The target was a DNA-binding protein from Pseudomonadaceae.

Target sequence: MGELMKKSPIGRERVGITDAARLLRVSVTELKDAIRQGKPVHGVQLPKAILIGAHYQFWLDELMAMELHQR

Starting nanobody, numbered sequentially along the chain: QVQLQQSGGGLVQAGGSLRLSCAASGRTDSIQTVGWFRQAPGKEREFVGGILWAIGYTTYADSVRGRFTISRDDAKATVYLQMNSLKPEDTAVYYCATSRRLKVEESPSSYGIWGQGTQVTVSS

Folding the sequences together gives this model.
């Protein structure tokens, strides 16, 4: 049901700010600040955030492509 | 260090269901992805499906899509593979494996820590 809005014909999905923050292991506040200021997270530049209404989203595949060393 | 302990499996008739478990212990906060793989006799390990640990995003091989479901119990640090509508060709040893990458990779070589394997046998 809700999956249609997250999946494109080629398998691209978007995630909102909460899921992005959990994936990157930072707070939502920290992630929003990084987006607004153009700053990296864990030393890696964020992909371009998508603004839909008042909400930030990211392409999941672009987040997955970030080369992070998580602790 | 991370250790993976698998459980579940066994013998089931075609059309039946089984649930496999993969319990992680140790430094489970280092896990980014969990992949499920299977290996039938005389064949190479093949990707079954995987999950991003943090957000529950799942992806599946075409051969199992719609029949198998991967889920996670965060409190138990355990990943499950629910296998429905089983077919004789699903007979294999099933493995779970972990990776530090954010991407669910289909190649076994991308995974560093492996469970011990669980036999699943589907009789006709």
């Amino acid at each position: 049901m809700g999956e249609l809005m997250k999946k494109s014909p080629i398998g691209r999905e978007r995630v909102g700010i909460t899921d992005a923050a959990r994936l990157l292991r930072v707070s939502v506040t920290e992630l929003k600040d990084a987006i607004r200021q153009g700053k990296p997270v864990h030393g890696v530049q964020l992909p371009k955030a998508i603004l839909i209404g008042a909400h930030y989203q990211f392409w999941l595949d672009e987040l997955m492509a970030m080369e992070l060393h998580q602790r | 260090q991370v250790q993976l302990q698998q459980s579940g499996g066994g013998l089931v008739q075609a059309g039946g269901s089984l649930r496999l478990s993969c319990a992680a212990s140790g430094r489970t906060d280092s896990i980014q992805t969990v992949g499920w793989f299977r290996q039938a006799p005389g064949k190479e390990r093949e990707f079954v499906g995987g999950i991003l640990w943090a957000i529950g995003y799942t992806t599946y091989a075409d051969s199992v899509r719609g029949r198998f479901t991967i889920s996670r119990d965060d409190a138990k640090a355990t990943v499950y593979l629910q296998m429905n509508s089983l077919k004789p060709e699903d007979t294999a040893v099933y493995y779970c494996a972990t990776s530090r990458r954010l991407k669910v990779e289909e190649s076994p070589s991308s995974y560093g820590i492996w469970g011990q394997g669980t036999q699943v046998t589907v009789s006709s």

All structures and binding effects here were computed, and none was tested experimentally.

Round 1 made Trp53Met in the binder's CDR2 and Leu102Phe in CDR3. The parent, here the starting nanobody, had no reliable modelled position on the target, so what its residues touched was unknown. Together, the changes gave a lower predicted affinity. One loop had lost an aromatic ring and the other had gained one, but the variant's placement was too uncertain to explain the result.

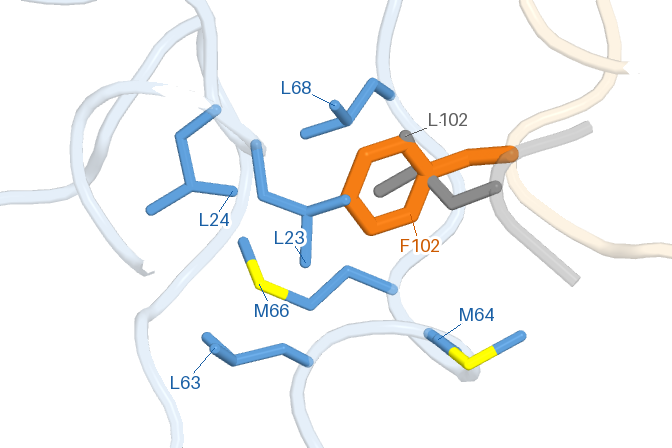
Leu102Phe with target Leu23, Met64 and Leu68, showing the old side chain in gray, the new one in orange and target residues in blue. Dashes in these pictures mark polar contacts in a single prediction; the discussion ignores those that don't recur across predictions.

Round 2 went back to the parent for Asp29Thr in CDR1 and Ile55Thr in CDR2. The pair was predicted to weaken binding. Threonine removed a negative charge at one site and made the other smaller and more polar, with no dependable interface emerging.

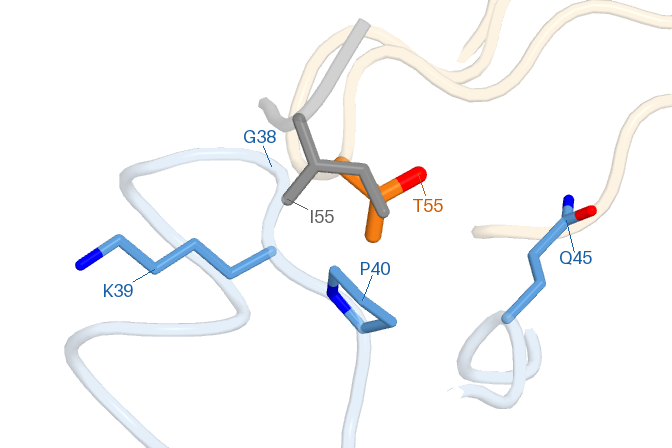
Ile55Thr with target Lys39, Pro40 and Gln45, the old binder laid onto the new pose.

Round 3 combined Asp29Glu in CDR1 with Leu52Phe in CDR2. Modelled binding suffered. Both side chains grew while keeping their acidic or hydrophobic character, and the binder's position remained unresolved.

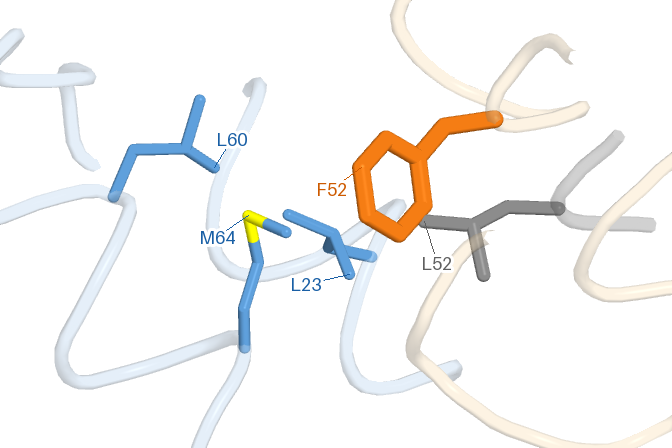
Leu52Phe with target Leu23, Leu60 and Met64.

Round 4 tried Tyr57Ser in CDR2 and Leu102His in CDR3. Following these changes, the nanobody was expected to bind more weakly. Both gave up nonpolar surface, though no trustworthy contacts linked that to the loss.

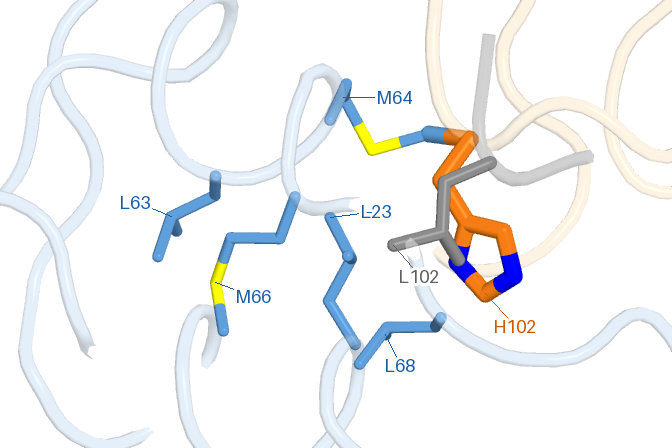
Leu102His with target Leu23, Met64 and Leu68.

Round 5 paired Tyr57Val with Lys103Glu in CDR3. Against the target, this form was predicted to perform worse than the parent. It swapped a ring for a short branched side chain and reversed a charge, without settling into a clear pose.

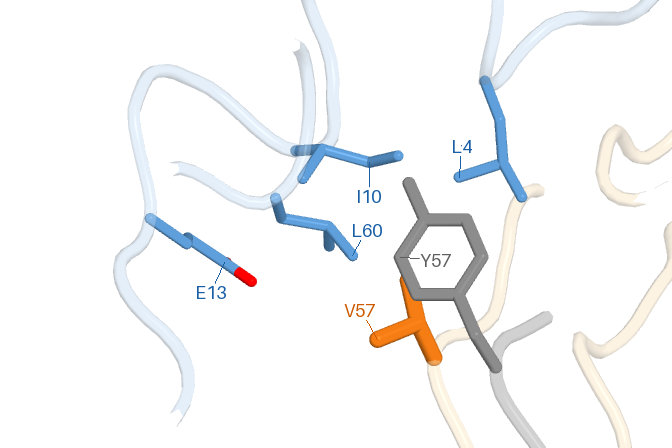
Tyr57Val with target Ile10, Glu13 and Leu60.

Round 6 introduced Ile31Leu in CDR1 and Ile55Glu in CDR2. Computed affinity was compromised. The first change only moved a branch point, while the second put a charge in place of a hydrocarbon, but their effects could not be separated.

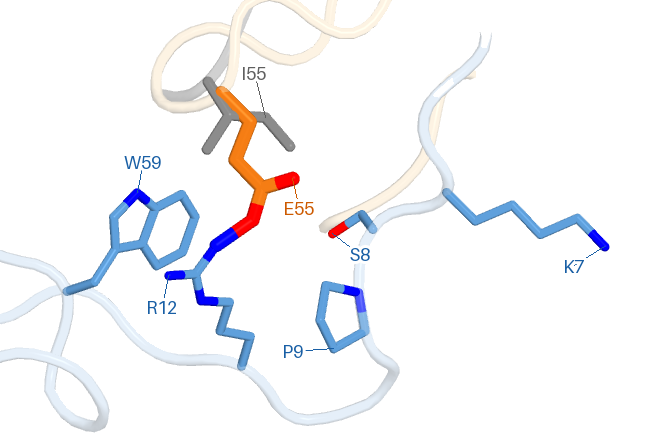
Ile55Glu with target Lys7, Arg12 and Trp59, the old binder laid onto the new pose.

Round 7 made Asp29Met and Leu52Ile. The calculations pointed to weakened binding. CDR1 had lost an acid and CDR2 had gained a branch next to its backbone, and there was still no credible complex to interpret.

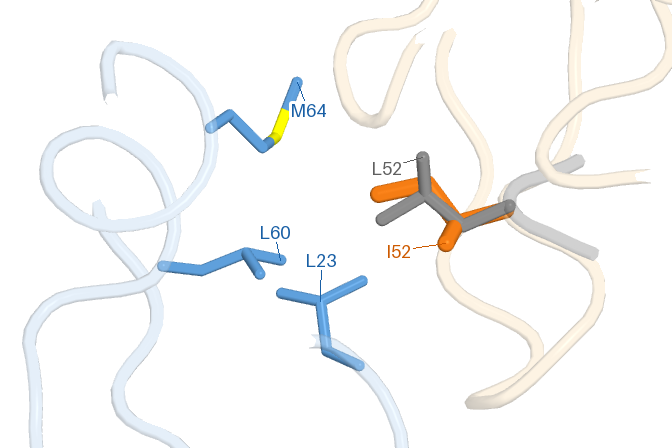
Leu52Ile with target Leu23, Leu60 and Met64.

Round 8 tested Tyr57Met with Lys103Trp. Predicted binding declined. A flexible side chain in CDR2 and a bulky ring replacing a charge in CDR3 left the docking uncertain.

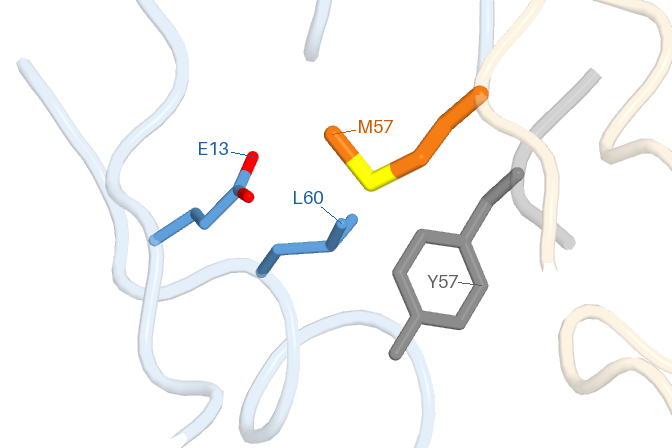
Tyr57Met with target Glu13 and Leu60.

Round 9 revisited Tyr57Val, now alongside Ile31Gln. Afterwards the binder was modelled as holding the target more weakly. Valine had now lost with two different partners, which hinted that it was a poor fit, although neither variant gave usable contacts.

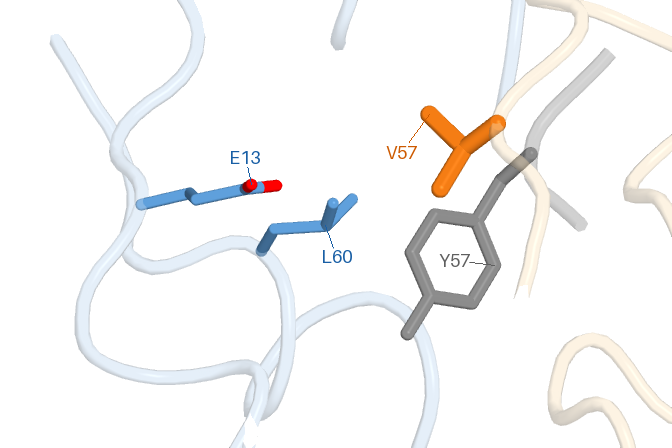
Tyr57Val with target Glu13 and Leu60.

Round 10 put both changes in CDR2, Leu52Thr and Tyr57Trp. This form fared worse than the parent in the predictions. One side chain became smaller and polar and the other became a larger aromatic, with no reliable pose to show which mattered.

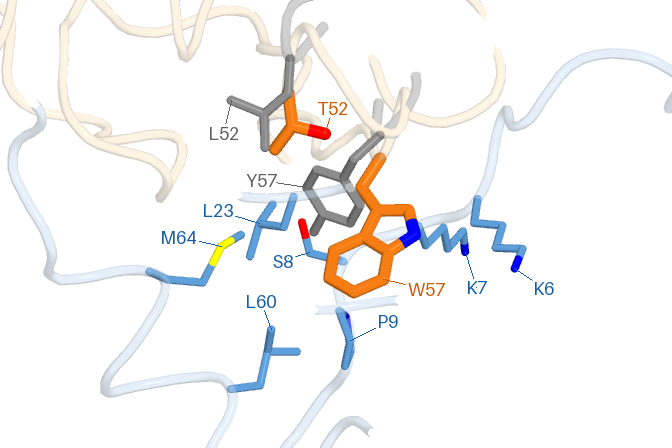
Tyr57Trp and Leu52Thr with target Lys7, Pro9, Leu23, Leu60 and Met64.

Round 11 combined Gln32Thr in CDR1 with Tyr57Ile. The pair gave a reduced predicted affinity. Both replacements were shorter and beta-branched, and the interface again stayed undefined.

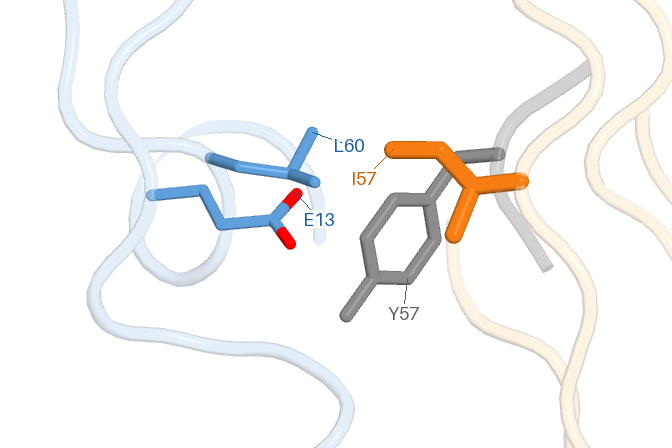
Tyr57Ile with target Glu13 and Leu60.

Round 12 made Ala54Glu and Tyr57Trp in CDR2, still on the starting sequence with its unknown contacts. The changes were predicted to strengthen binding, and this variant became the parent.

The binder now had a well-defined pose. Its Glu54 formed salt bridges with target Arg22 and Arg25, lay against both, and made a hydrogen bond involving the backbone with Arg22. Binder Trp57 rested on target Leu60 and Met64 and hydrogen-bonded to target Glu13. The likely explanation was two complementary anchors: an acid meeting a pair of arginines, and an indole offering both a broad nonpolar face and a hydrogen bond donor. Neither change was tested alone, and the loss with Tyr57Trp in round 10 showed that tryptophan did not guarantee a gain.

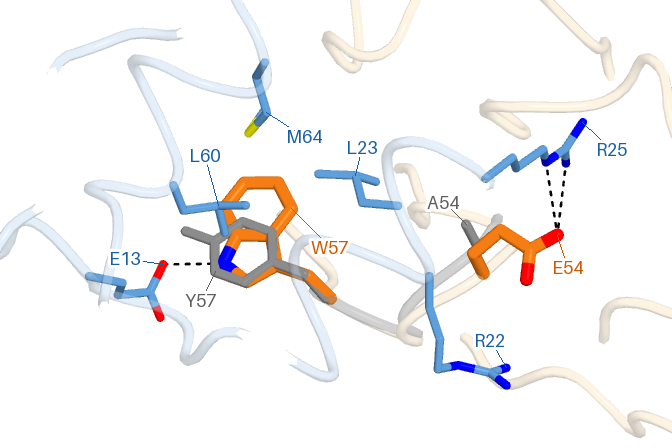
Tyr57Trp and Ala54Glu with target Glu13, Arg22, Arg25, Leu60 and Met64.

Round 13 tried Leu52Phe and Ile55Val. In the new parent, binder Leu52 touched target Met64, while binder Ile55 sat against Asp19 and Leu23 on a target helix. Modelled binding suffered badly, and the pose was no longer reliable. Phenylalanine may have crowded the interface, or the shorter valine may have left a gap against the helix.

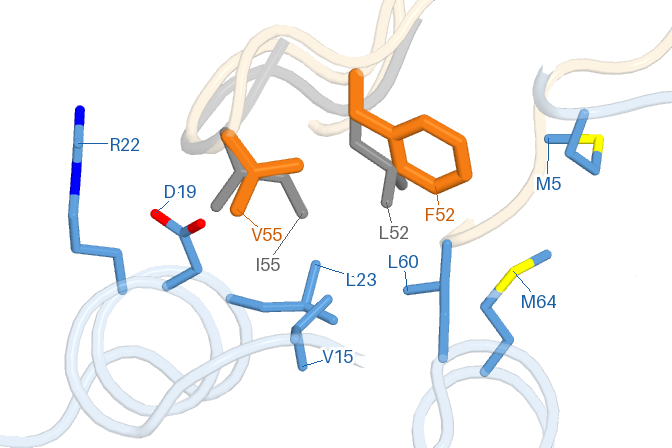
Ile55Val and Leu52Phe with target Asp19, Leu23, Leu60 and Met64.

Round 14 paired Trp57Lys with Arg100Asn in CDR3. The tryptophan had linked target Glu13, Leu60 and Met64, whereas the arginine only grazed target Gln70 and Arg71. Following the changes, the nanobody was expected to bind far more weakly, and no new contacts could be trusted. Lysine could in principle pair with a glutamate, but it lacked the flat surface of an indole. Losing that surface seemed the likelier cause, given how little the arginine had touched.

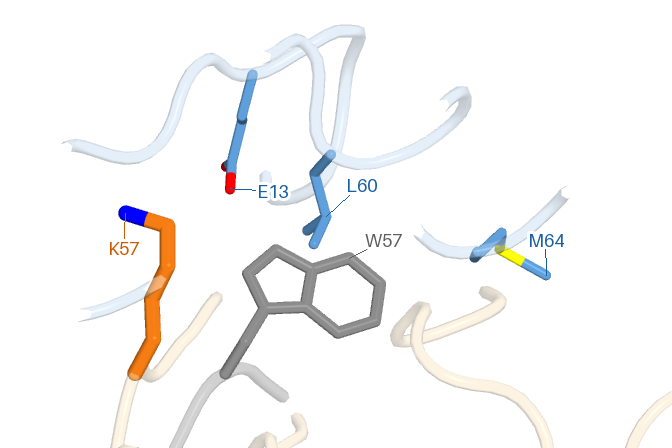
Trp57Lys with target Glu13, Leu60 and Met64.

Round 15 made Trp57Val and Lys103Glu, replacing two binder residues that both leaned on target Met64. This form was predicted to perform far worse than the parent and could not be placed with confidence. Valine was probably too short to cover the hydrophobic patch, and its side chain could not hydrogen-bond to target Glu13. The charge reversal in CDR3 may have added to the damage.

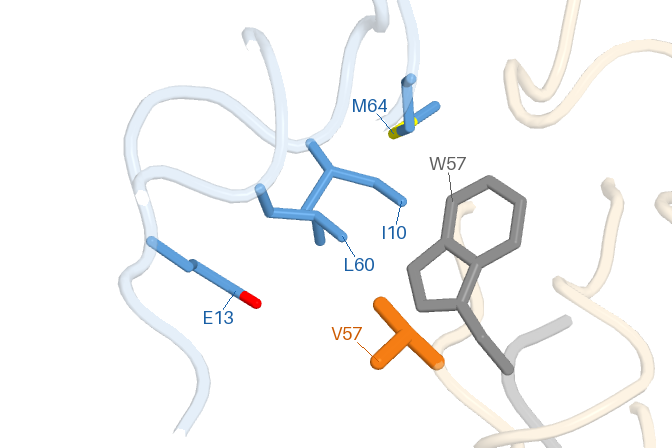
Trp57Val with target Ile10, Glu13, Leu60 and Met64.

Round 16 introduced Glu54Tyr and Trp57His, changing the acid that engaged target Arg22 and Arg25 and the ring that covered target Leu60 and Met64. Computed affinity was severely compromised, and the binding mode became uncertain. Tyrosine could not form the salt bridges, and histidine offered a smaller, more polar ring, so both anchors were plausibly weakened at once.

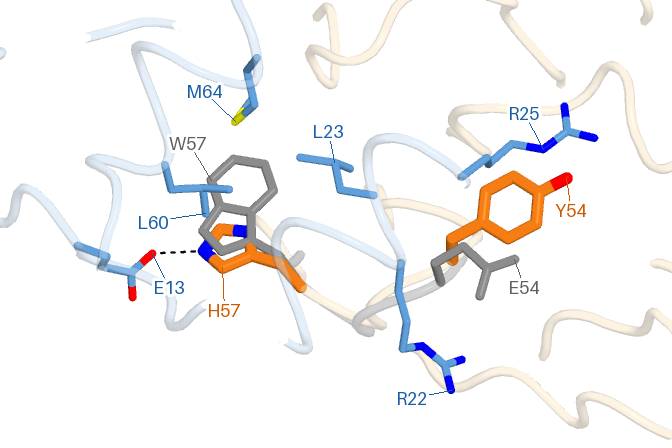
Trp57His and Glu54Tyr with target Glu13, Arg22, Arg25, Leu60 and Met64.

Round 17 tested Ser30Asn in CDR1 with Ile55Pro. The serine had just brushed target Arg25, and the isoleucine had rested on target Asp19 and Leu23. The pair was predicted to weaken binding greatly, leaving no dependable pose. Proline, with its restricted backbone and missing amide hydrogen, may have distorted the loop carrying binder Glu54 and Trp57, besides giving up the isoleucine's packing.

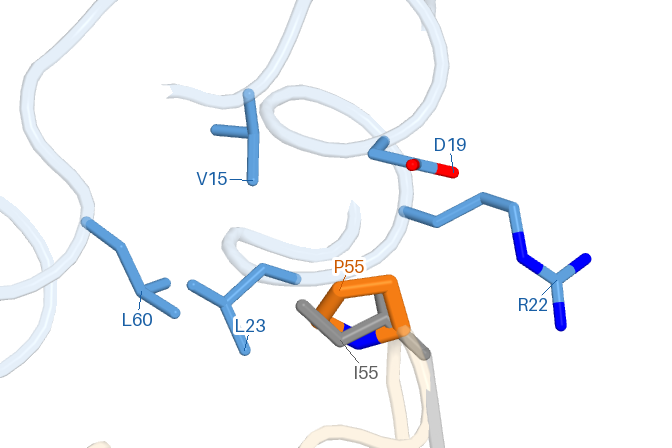
Ile55Pro with target Asp19, Arg22 and Leu23, the variant laid onto the parent's pose.

Round 18 combined Gln32Arg in CDR1 with Thr59His in CDR2. The glutamine had made only glancing contact with target Leu23 and Arg25, and the threonine had no consistent partner. Predicted binding improved, and both changes were carried forward.

Binder Arg32 lay against target Arg25, despite their like charges, and binder His59 reached target Ile10. Elsewhere, binder Leu52, Ile55 and Trp57 picked up contacts with target Leu60, Arg22 and Gly11, respectively. Binder Trp57 lost target Met64, and binder Leu102 lost target Met64 and Leu68. The added packing may have outweighed these losses and the repulsion, but the gain could not be assigned to either change.

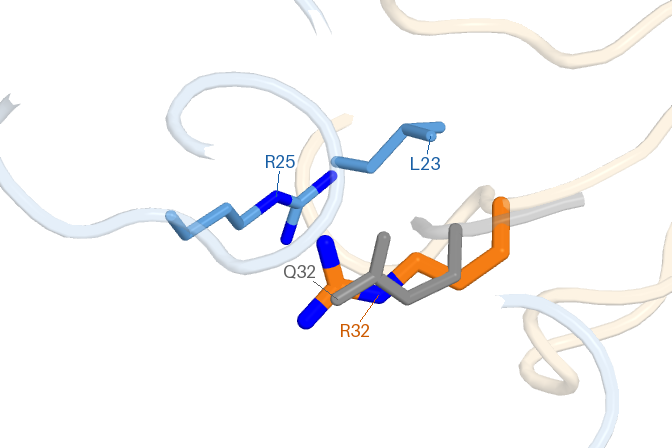
Gln32Arg with target Leu23 and Arg25.

Round 19 made Leu52Gln in CDR2 and Glu105Asp in CDR3. In the parent, the leucine touched target Leu23, Leu60 and Met64, while the glutamate had no lasting contact. Following these changes, the nanobody was expected to bind more strongly, and both were kept.

Binder Gln52 retained only target Leu23, and binder Asp105 found no steady partner. However, binder Trp57 regained target Met64, and binder Leu102 regained target Met64 and Leu68, while a backbone hydrogen bond between binder Ile31 and target Arg25 disappeared. Glutamine, slim and unbranched near the backbone, may have let its neighbours settle onto the hydrophobic patch in a way that phenylalanine, isoleucine and threonine did not. That reading was tentative, since those residues were tried in other backgrounds and Glu105Asp could have acted through the shape of CDR3.

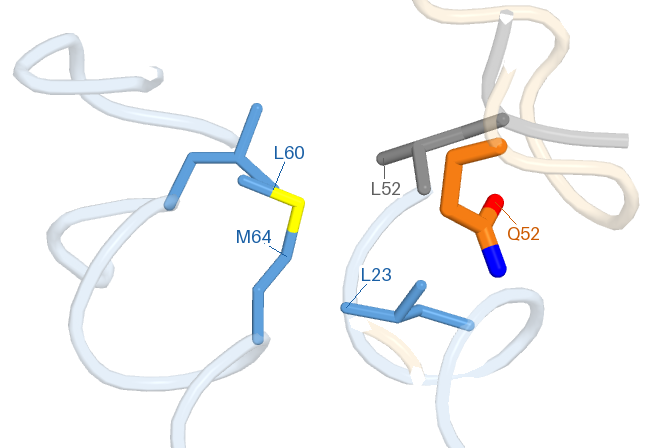
Leu52Gln with target Leu23, Leu60 and Met64.

The round 19 design was the best overall, with a confidently modelled interface and far better predicted binding than the start. It carried Gln32Arg, Leu52Gln, Ala54Glu, Tyr57Trp, Thr59His and Glu105Asp.

Final sequence: QVQLQQSGGGLVQAGGSLRLSCAASGRTDSIRTVGWFRQAPGKEREFVGGIQWEIGWTHYADSVRGRFTISRDDAKATVYLQMNSLKPEDTAVYYCATSRRLKVDESPSSYGIWGQGTQVTVSS

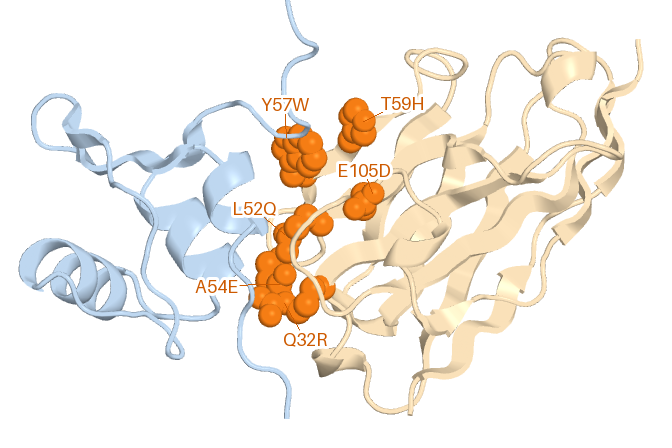
The whole final complex, with the target in pale blue, the binder in pale orange and side chains that differ from the start as orange spheres.

Against this target, the predictions favored an interface centred on CDR2. Binder position 54 suited an acid facing target Arg22 and Arg25, with the Arg25 salt bridge persisting in the final model. Position 55 suited isoleucine, lying against target Asp19, Leu23 and Leu60. Position 57 suited tryptophan, large enough to span target Ile10, Leu60 and Met64 while hydrogen-bonding to target Glu13.

Around that core, the preferred binder had Gln52 against target Leu23, His59 against target Ile10, and Arg32 hydrogen-bonded to the backbone of target Leu23. Binder Asp29 added a backbone hydrogen bond with target Arg25. From CDR3, the hydrophobic Leu102 covered target Leu23, Met64 and Leu68, and binder Lys103 held target Met64 through packing and a hydrogen bond between their backbones.

The predictions disfavored variants that shrank binder Trp57, removed the acid at 54, replaced Ile55, put a bulky or beta-branched residue at 52, or altered Asp29, Leu102 or Lys103. Because every change came with a partner, these were preferences among combinations. The best-supported combination kept the acid, the isoleucine and the tryptophan together in CDR2, with room for CDR3 to share the target's hydrophobic patch.